Q: Which surface of the target does the binder cover?

A: The binder, a nanobody, lies across a mostly helical face of trigger factor from a bioreactor metagenome, possibly a single domain of that protein. The face mixes hydrophobic side chains with charged ones. All structures and binding effects here are computed, so they are plausible guesses rather than measurements.

Q: Here is the target: MVVEAVADAEKMEAADEDVETELKAMADQYKMEVDKLKEALRPENYAMVAQDIKMRKAVDFMFENAIVE

And here is the starting nanobody: QVQLQESGGGLVQAGDSLRLSCAASGRTFSTFTMGWFRQAPGKEREFVAASRSYTVYADSVKGRFTISRNNAKNTVYLQMNSLKPEDTAVYYCVAMEPPYPGSKPRRGPTDYWGQGTQVTVSS

Predicted complex (target, then binder):
């Protein structure tokens, strides 16, 4: 997967604060309390949140480099 | 710009099932978190379910409702089983653009709403 390869090559990671920021933004979108959203997520969902963040960082990197050119 | 059209609502009895559909058009469907909200008479709009790489459900519908999506058809579904009178509401399909990682501000609207479809569950 090209996006995943870019993320790995650029050593992109989702920090704990990135995950917390994402959960707050999701809670706002869903119009629910962050604590309730966290209760709705299973442990494996947290890993999926982190992976989503990693992939979006890679997409942003690819987009930014296309714009710079 | 995304346009959403719900269908499948109606009048049913408690215990019945319904399947709602939401057809999306416009911008790329696969980049959105698709979800359902509902608004009962005299109440605020509340979250029901959302789908991206994983699903999230409101506590009141867990185990009874299932969200699914078909990206090839730009369609999201809500399967509603074991319906209760408390599920009576207008159901709205929503397309929500996920926030980017970091602090980059969003530009313009971050979600798009359908017109809603009425679900009425009689006891």
């Amino acid at each position: 997967m090209v996006v995943e390869a870019v993320a790995d090559a650029e050593k992109m990671e989702a920090a704990d604060e990135d995950v917390e920021t994402e959960l707050k933004a999701m809670a706002d979108q869903y119009k629910m309390e962050v604590d309730k959203l966290k209760e709705a997520l299973r442990p494996e969902n947290y890993a999926m949140v982190a992976q989503d963040i990693k992939m979006r960082k890679a997409v942003d990197f690819m987009f930014e480099n296309a714009i710079v050119e | 710009q995304v346009q959403l059209q719900e269908s499948g609502g109606g009048l049913v009895q408690a215990g019945d099932s319904l399947r709602l559909s939401c057809a999306a058009s416009g911008r790329t469907f696969s980049t959105f978190t698709m979800g359902w909200f509902r608004q009962a008479p005299g109440k605020e709009r509340e979250f029901v379910a959302a789908s991206r790489s994983y699903t999230v459900y409101a506590d009141s519908v867990k185990g009874r409702f299932t969200i699914s999506r078909n990206n090839a058809k730009n369609t999201v579904y809500l399967q509603m089983n074991s319906l209760k009178p408390e599920d009576t509401a207008v159901y709205y399909c929503v397309a929500m653009e996920p926030p980017y990682p970091g602090s980059k501000p969003r530009r313009g609207p971050t979600d798009y709403w359908g017109q809603g479809t009425q679900v009425t569950v009689s006891s």

Numbering runs sequentially along each chain, with no antibody scheme. What does Arg52Gln in the binder's CDR2 do?

A: Predicted affinity is lower, so the starting design remains the current lead. The arginine only grazes target Asp52, and with glutamine the binder cannot be placed reliably. Losing a positive charge near that aspartate may be the cost.

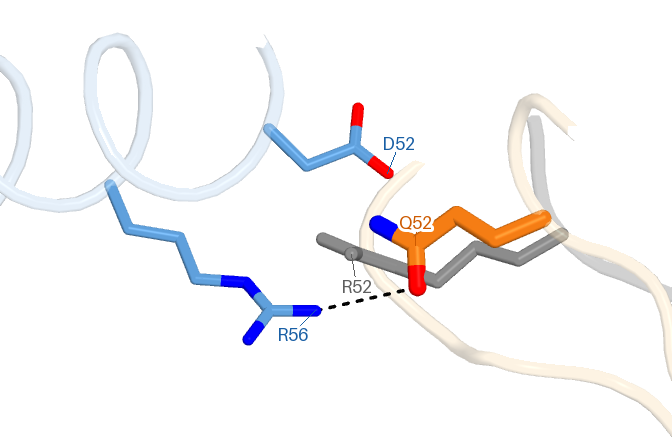
Arg52Gln near target Asp52 and Arg56, with the old side chain gray, the new one orange and target residues blue. Throughout, dashed lines are the polar contacts of just the one model drawn; the description keeps to bonds found in a majority of the models.

Q: What about Pro105Tyr/Pro109Thr/Thr110Val in CDR3?

A: The combination underperforms in silico and is dropped. Neither proline has a lasting target contact, and Thr110 just brushes target Gln29, yet the variant's pose is uncertain. Removing prolines might loosen the loop, but no single swap can be blamed.

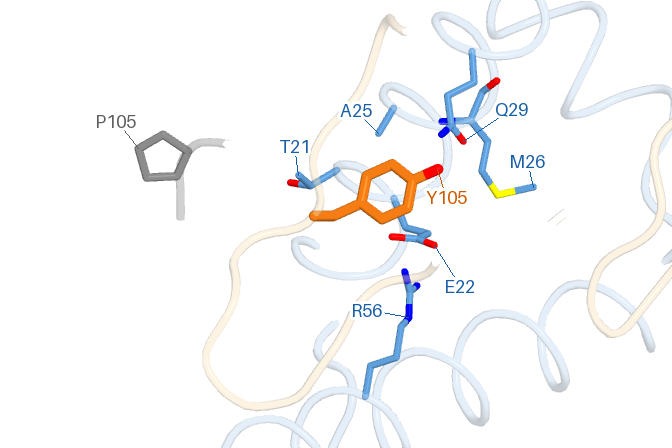
Pro105Tyr, overlaid on the earlier pose, with target Glu22, Ala25, Gln29 and Arg56.

Q: How does Val56Met in CDR2 fare?

A: It is predicted to destabilize the complex, so valine stays. Valine rests against target Tyr30 and Leu37, whereas the methionine variant finds no convincing fit. Both are hydrophobic, which suggests that the longer, more flexible shape is the problem.

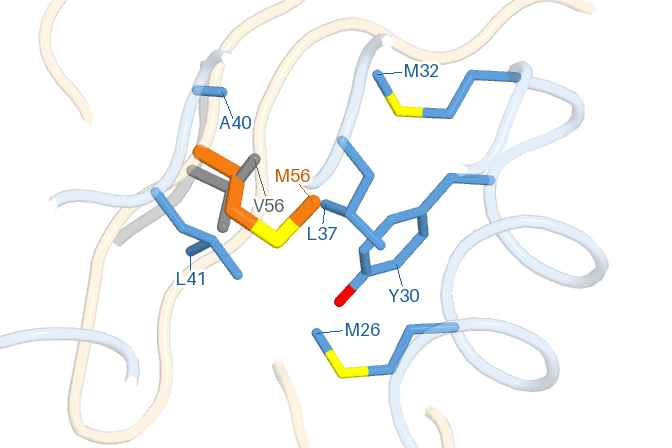
Val56Met among target Met26, Tyr30, Met32 and Leu37.

Q: And Tyr100His in CDR3?

A: Predicted affinity falls, and tyrosine is retained. Its ring lies against target Asp60. Histidine leaves the binding mode unresolved, perhaps because its smaller ring covers that surface less well.

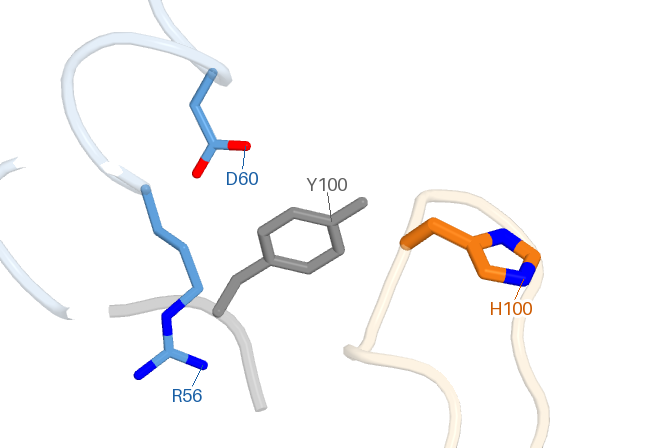
Tyr100His, overlaid on the earlier pose, with target Arg56 and Asp60.

Q: What happens next door, with Pro101Gly?

A: Predicted affinity is about the same, and the swap is not adopted. Proline contacts target Ile53, while glycine only skims target Arg56. The proline ring's contact seems to contribute little in this design.

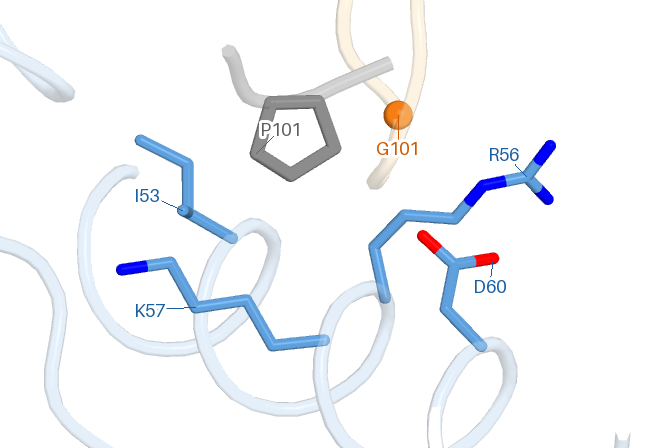
Pro101Gly with target Ile53, Arg56, Lys57 and Asp60.

Q: What comes of Tyr54Phe in CDR2?

A: It outperforms the starting design in silico and becomes the current lead. Tyrosine sits against target Met26, Leu41, Met48 and Val49. Phenylalanine keeps all but Met48 and also reaches target Leu23, Leu37, Ala40 and Asn45. This pocket is largely nonpolar, so the ring probably settles better without a hydroxyl that is costly to bury.

Nearby, binder Ser53 trades its hydrogen bond to target Asp52 for contact with target Met48 and Val49, and binder Val56 now meets target Met32.

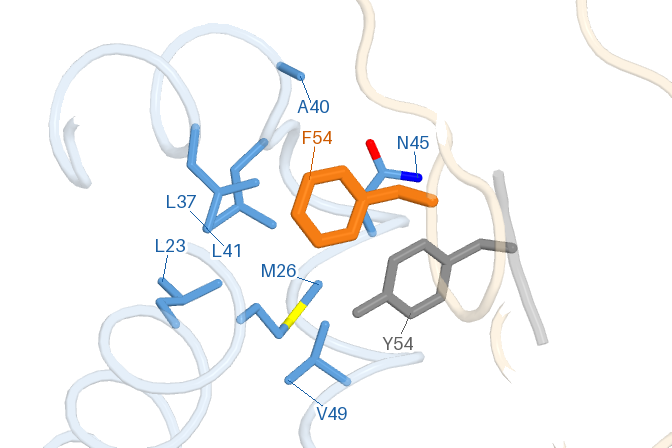
Tyr54Phe among target Leu23, Met26, Leu37, Leu41 and Val49.

Q: With Phe54 in place, what does Pro109Tyr in CDR3 do?

A: It performs on a par with the current lead in silico, so proline stays. Neither residue holds a steady contact with the target, and the aromatic ring apparently has nothing to engage.

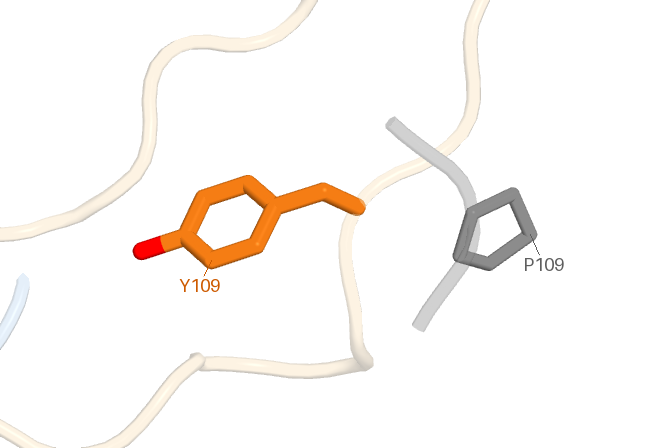
Pro109Tyr, with the old binder overlaid on the new pose and no target residue near enough to draw.

Q: How about Ser103Leu in the same loop?

A: Predicted affinity hardly moves, and the current lead keeps serine. Serine has no persistent target partner, whereas leucine leans on target Lys57 and Asp60. Touching these charged residues may offer a hydrophobic side chain little reward by itself.

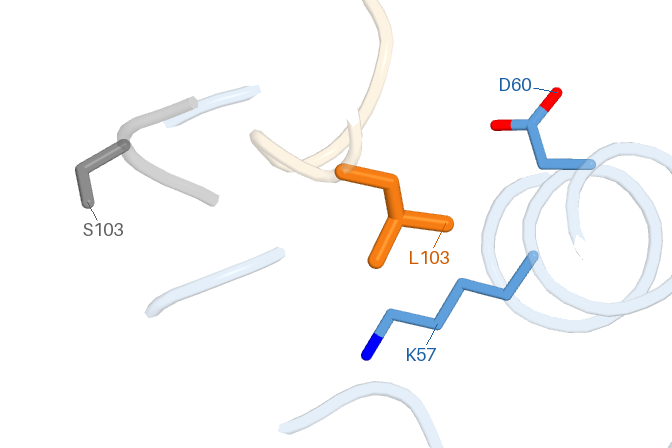
Ser103Leu with target Lys57 and Asp60, the old binder overlaid on the new pose.

Q: And Gly102Lys?

A: The complex is predicted to be about as stable as before, so this swap is left behind too. Glycine makes no consistent contact, and lysine barely reaches target Asp60. The charges are complementary, but no salt bridge appears.

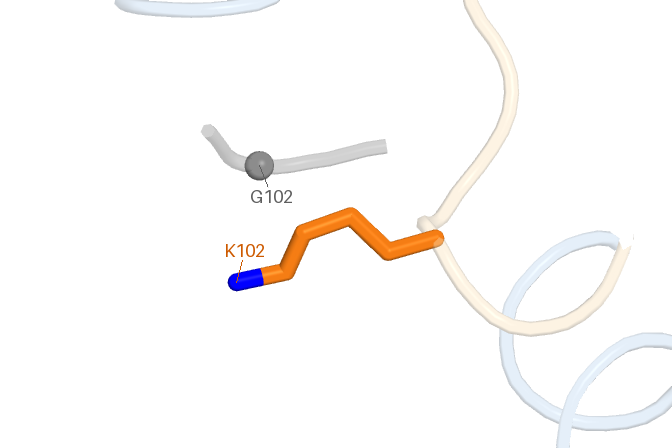
Gly102Lys, with the old binder overlaid on the new pose and no target residue within drawing range.

Q: What does the trial of Met96Ile, near the start of CDR3, show?

A: Predicted affinity is lower, and methionine stays. It contacts target Gln29 and Tyr30, while isoleucine keeps only Gln29. Binder Ser53 also loses target Met48, and binder Pro99 loses target Ala25. The shorter, branched side chain probably cannot reach the tyrosine ring and may shift the surrounding fit.

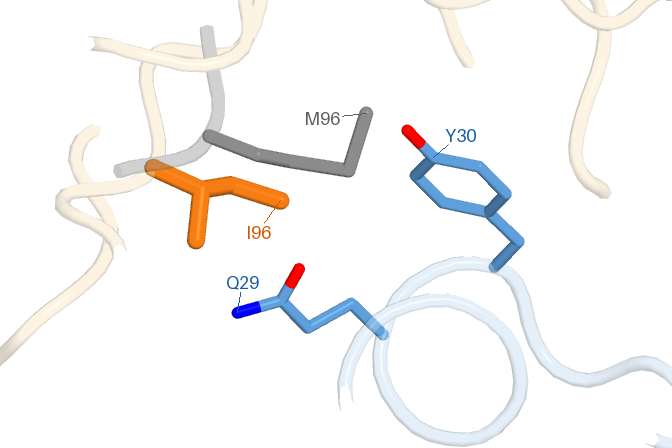
Met96Ile beside target Gln29 and Tyr30.

Q: What about Asp59Leu in CDR2?

A: It underperforms in silico and is discarded. The aspartate forms a salt bridge with target Lys36, though it also lies near the like charge of target Glu39. Leucine can make neither interaction, and no dependable pose emerges. The bridge plausibly gives more than the repulsion takes away.

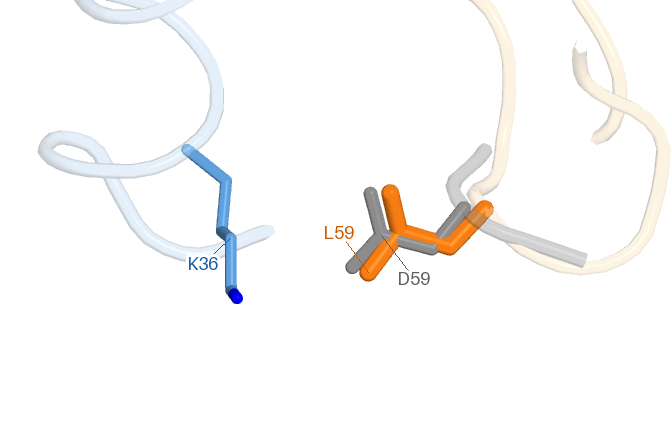
Asp59Leu beside target Lys36.

Q: How does Ala50Asp, also in CDR2, turn out?

A: Predicted affinity is far lower, so alanine remains. Its methyl group tucks against target Tyr30, and with aspartate the binder's placement becomes uncertain. A larger, charged group would likely crowd the ring and shed water without gaining a compensating partner.

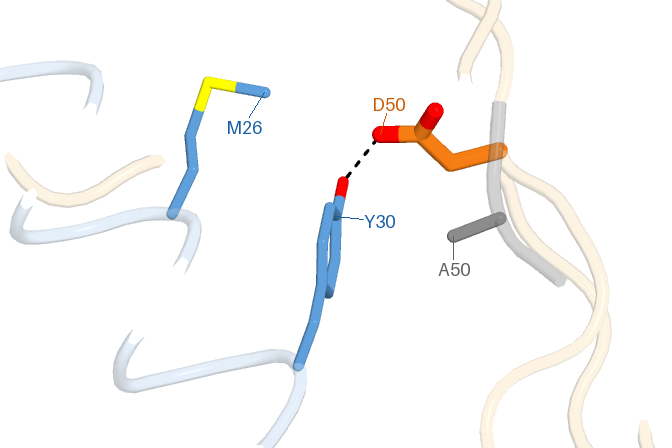
Ala50Asp with target Met26 and Tyr30.

Q: What does Ser53Leu/Gly102Ala/Ser103Leu do across CDR2 and CDR3?

A: The set is predicted to stabilize the complex, and all three swaps join Phe54 in the current lead. Leu53 keeps serine's contacts with target Met48 and Val49 and adds target Asp52. At positions that had no steady partner, Ala102 now brushes target Asp18, and Leu103 lies against target Arg56 and Lys57.

Elsewhere, binder Lys62 gains a salt bridge to target Glu39, binder Tyr100 a backbone hydrogen bond to target Glu22, and binder Asp59 packing against target Lys36. Binder Arg52 no longer sits near the like charge of target Arg56. In exchange, binder Phe54 loses target Leu23, and binder Pro99 loses a backbone hydrogen bond to target Arg56.

Fuller nonpolar packing may explain the gain, but no one swap earns the credit. Ser103Leu alone makes little difference, and the other two are not tried separately.

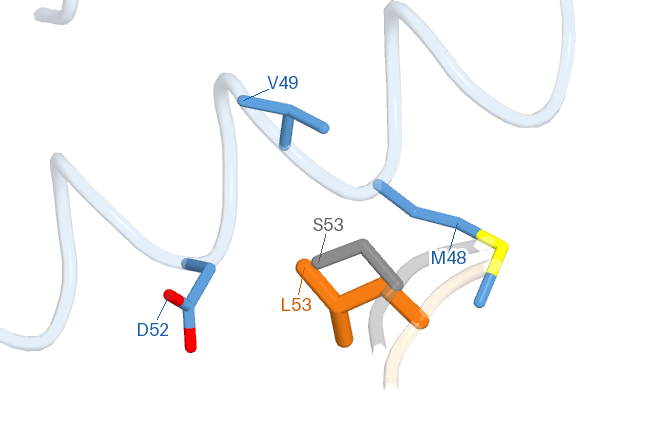
Ser53Leu with target Met48, Val49 and Asp52.

Q: On that background, how does Val56Phe fare?

A: It underperforms badly in silico, and valine is kept. Valine nestles among target Tyr30, Met32 and Leu37, while the phenylalanine variant has no trustworthy pose. Together with the methionine trial, this suggests a space too tight for larger hydrophobic side chains.

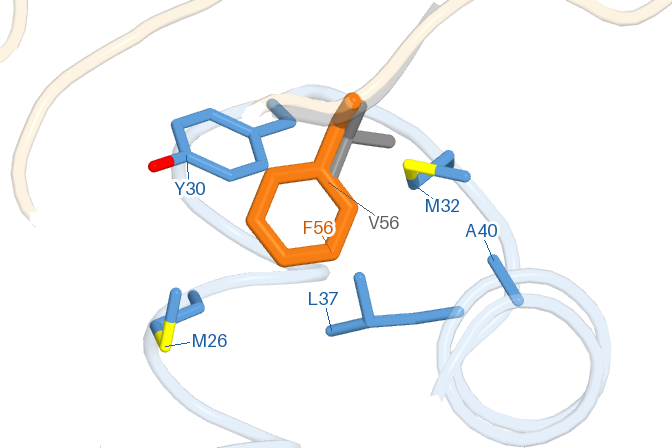
Val56Phe among target Met26, Tyr30, Met32 and Leu37.

Q: What happens with Pro101Ala in CDR3?

A: Predicted affinity is higher, making this the current lead. By now the proline rests on target Thr21, Glu22 and Ala25. Alanine instead makes a backbone hydrogen bond to target Glu22, and binder Ala102 gains contact with target Thr21. Binder Arg106 loses both its packing and its like-charge encounter with target Arg56, and binder Asp59 loses its packing against target Lys36 while keeping the salt bridge.

Unlike proline, alanine has a backbone NH to donate, which may be the advantage. Glycine has one too and brings no gain in its trial, but it is more flexible, and in that earlier design this position faces a different patch of the target.

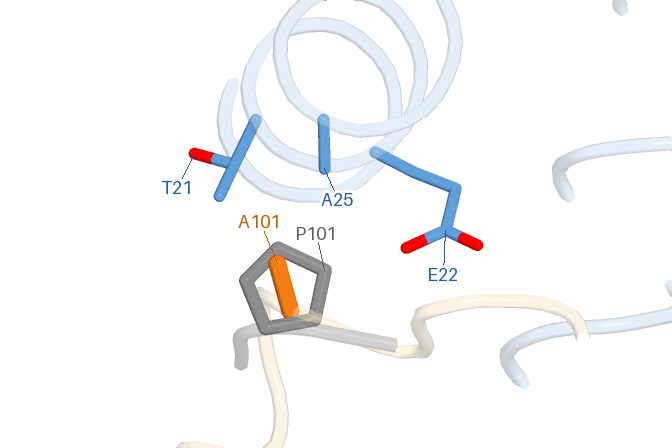
Pro101Ala with target Thr21, Glu22 and Ala25.

Q: And Phe54His/Val56Arg/Asp59Glu in CDR2?

A: This set is predicted to destabilize the complex severely and is not kept. Beforehand, Phe54 fills the pocket around target Met26, Leu37, Leu41 and Val49, Val56 meets target Tyr30, Met32 and Leu37, and Asp59 pairs with target Lys36. Afterward, the binder has no reliable placement. Putting polar and charged groups into a hydrophobic patch is a likely cause, though the swaps cannot be judged individually.

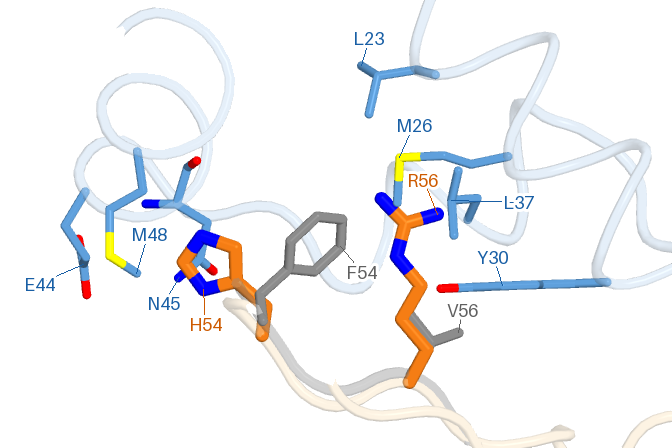
Phe54His and Val56Arg, overlaid on the earlier pose, with target Met26, Tyr30, Leu37 and Met48.

Q: Which design is best overall?

A: The one carrying Ser53Leu/Tyr54Phe/Pro101Ala/Gly102Ala/Ser103Leu. It far outperforms the start in silico, although confidence in its modelled interface is only moderate.

Its sequence is: QVQLQESGGGLVQAGDSLRLSCAASGRTFSTFTMGWFRQAPGKEREFVAASRLFTVYADSVKGRFTISRNNAKNTVYLQMNSLKPEDTAVYYCVAMEPPYAALKPRRGPTDYWGQGTQVTVSS

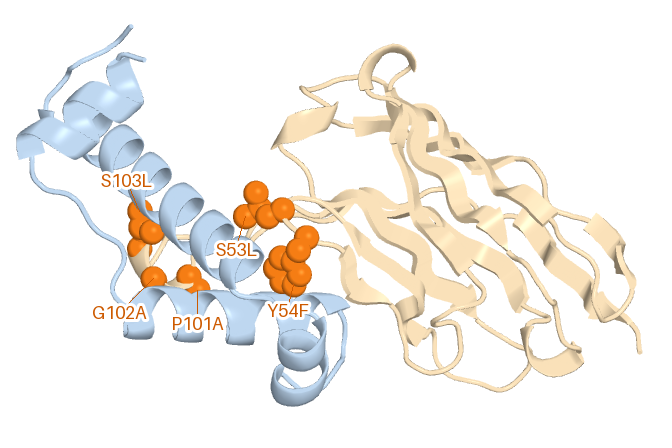
The whole final complex, with the target pale blue, the binder pale orange and side chains that differ from the start as orange spheres.

Q: What does this target want from a binder?

A: The predictions favor a closely fitted hydrophobic center. Phenylalanine at binder position 54 suits the pocket lined by target Met26, Leu37, Leu41 and Val49. Target Tyr30 is surrounded by the binder's small Ala50, compact Val56 and long, unbranched Met96, along with its Thr33, Phe37 and Phe47, which no trial varies.

Around that center, they favor keeping binder Arg52 and Asp59 opposite target Asp52 and Lys36, respectively. In CDR3 they favor Tyr100 and Ala101, both making backbone hydrogen bonds to target Glu22. Binder Leu53, Ala102 and Leu103 are supported as a group.

The predictions argue against charge at binder position 50, extra bulk at 56, isoleucine at 96, neutral replacements at 52 or 59, and polar groups in the hydrophobic pocket. Simply adding a larger side chain at the edge of the interface brings no predicted gain on its own.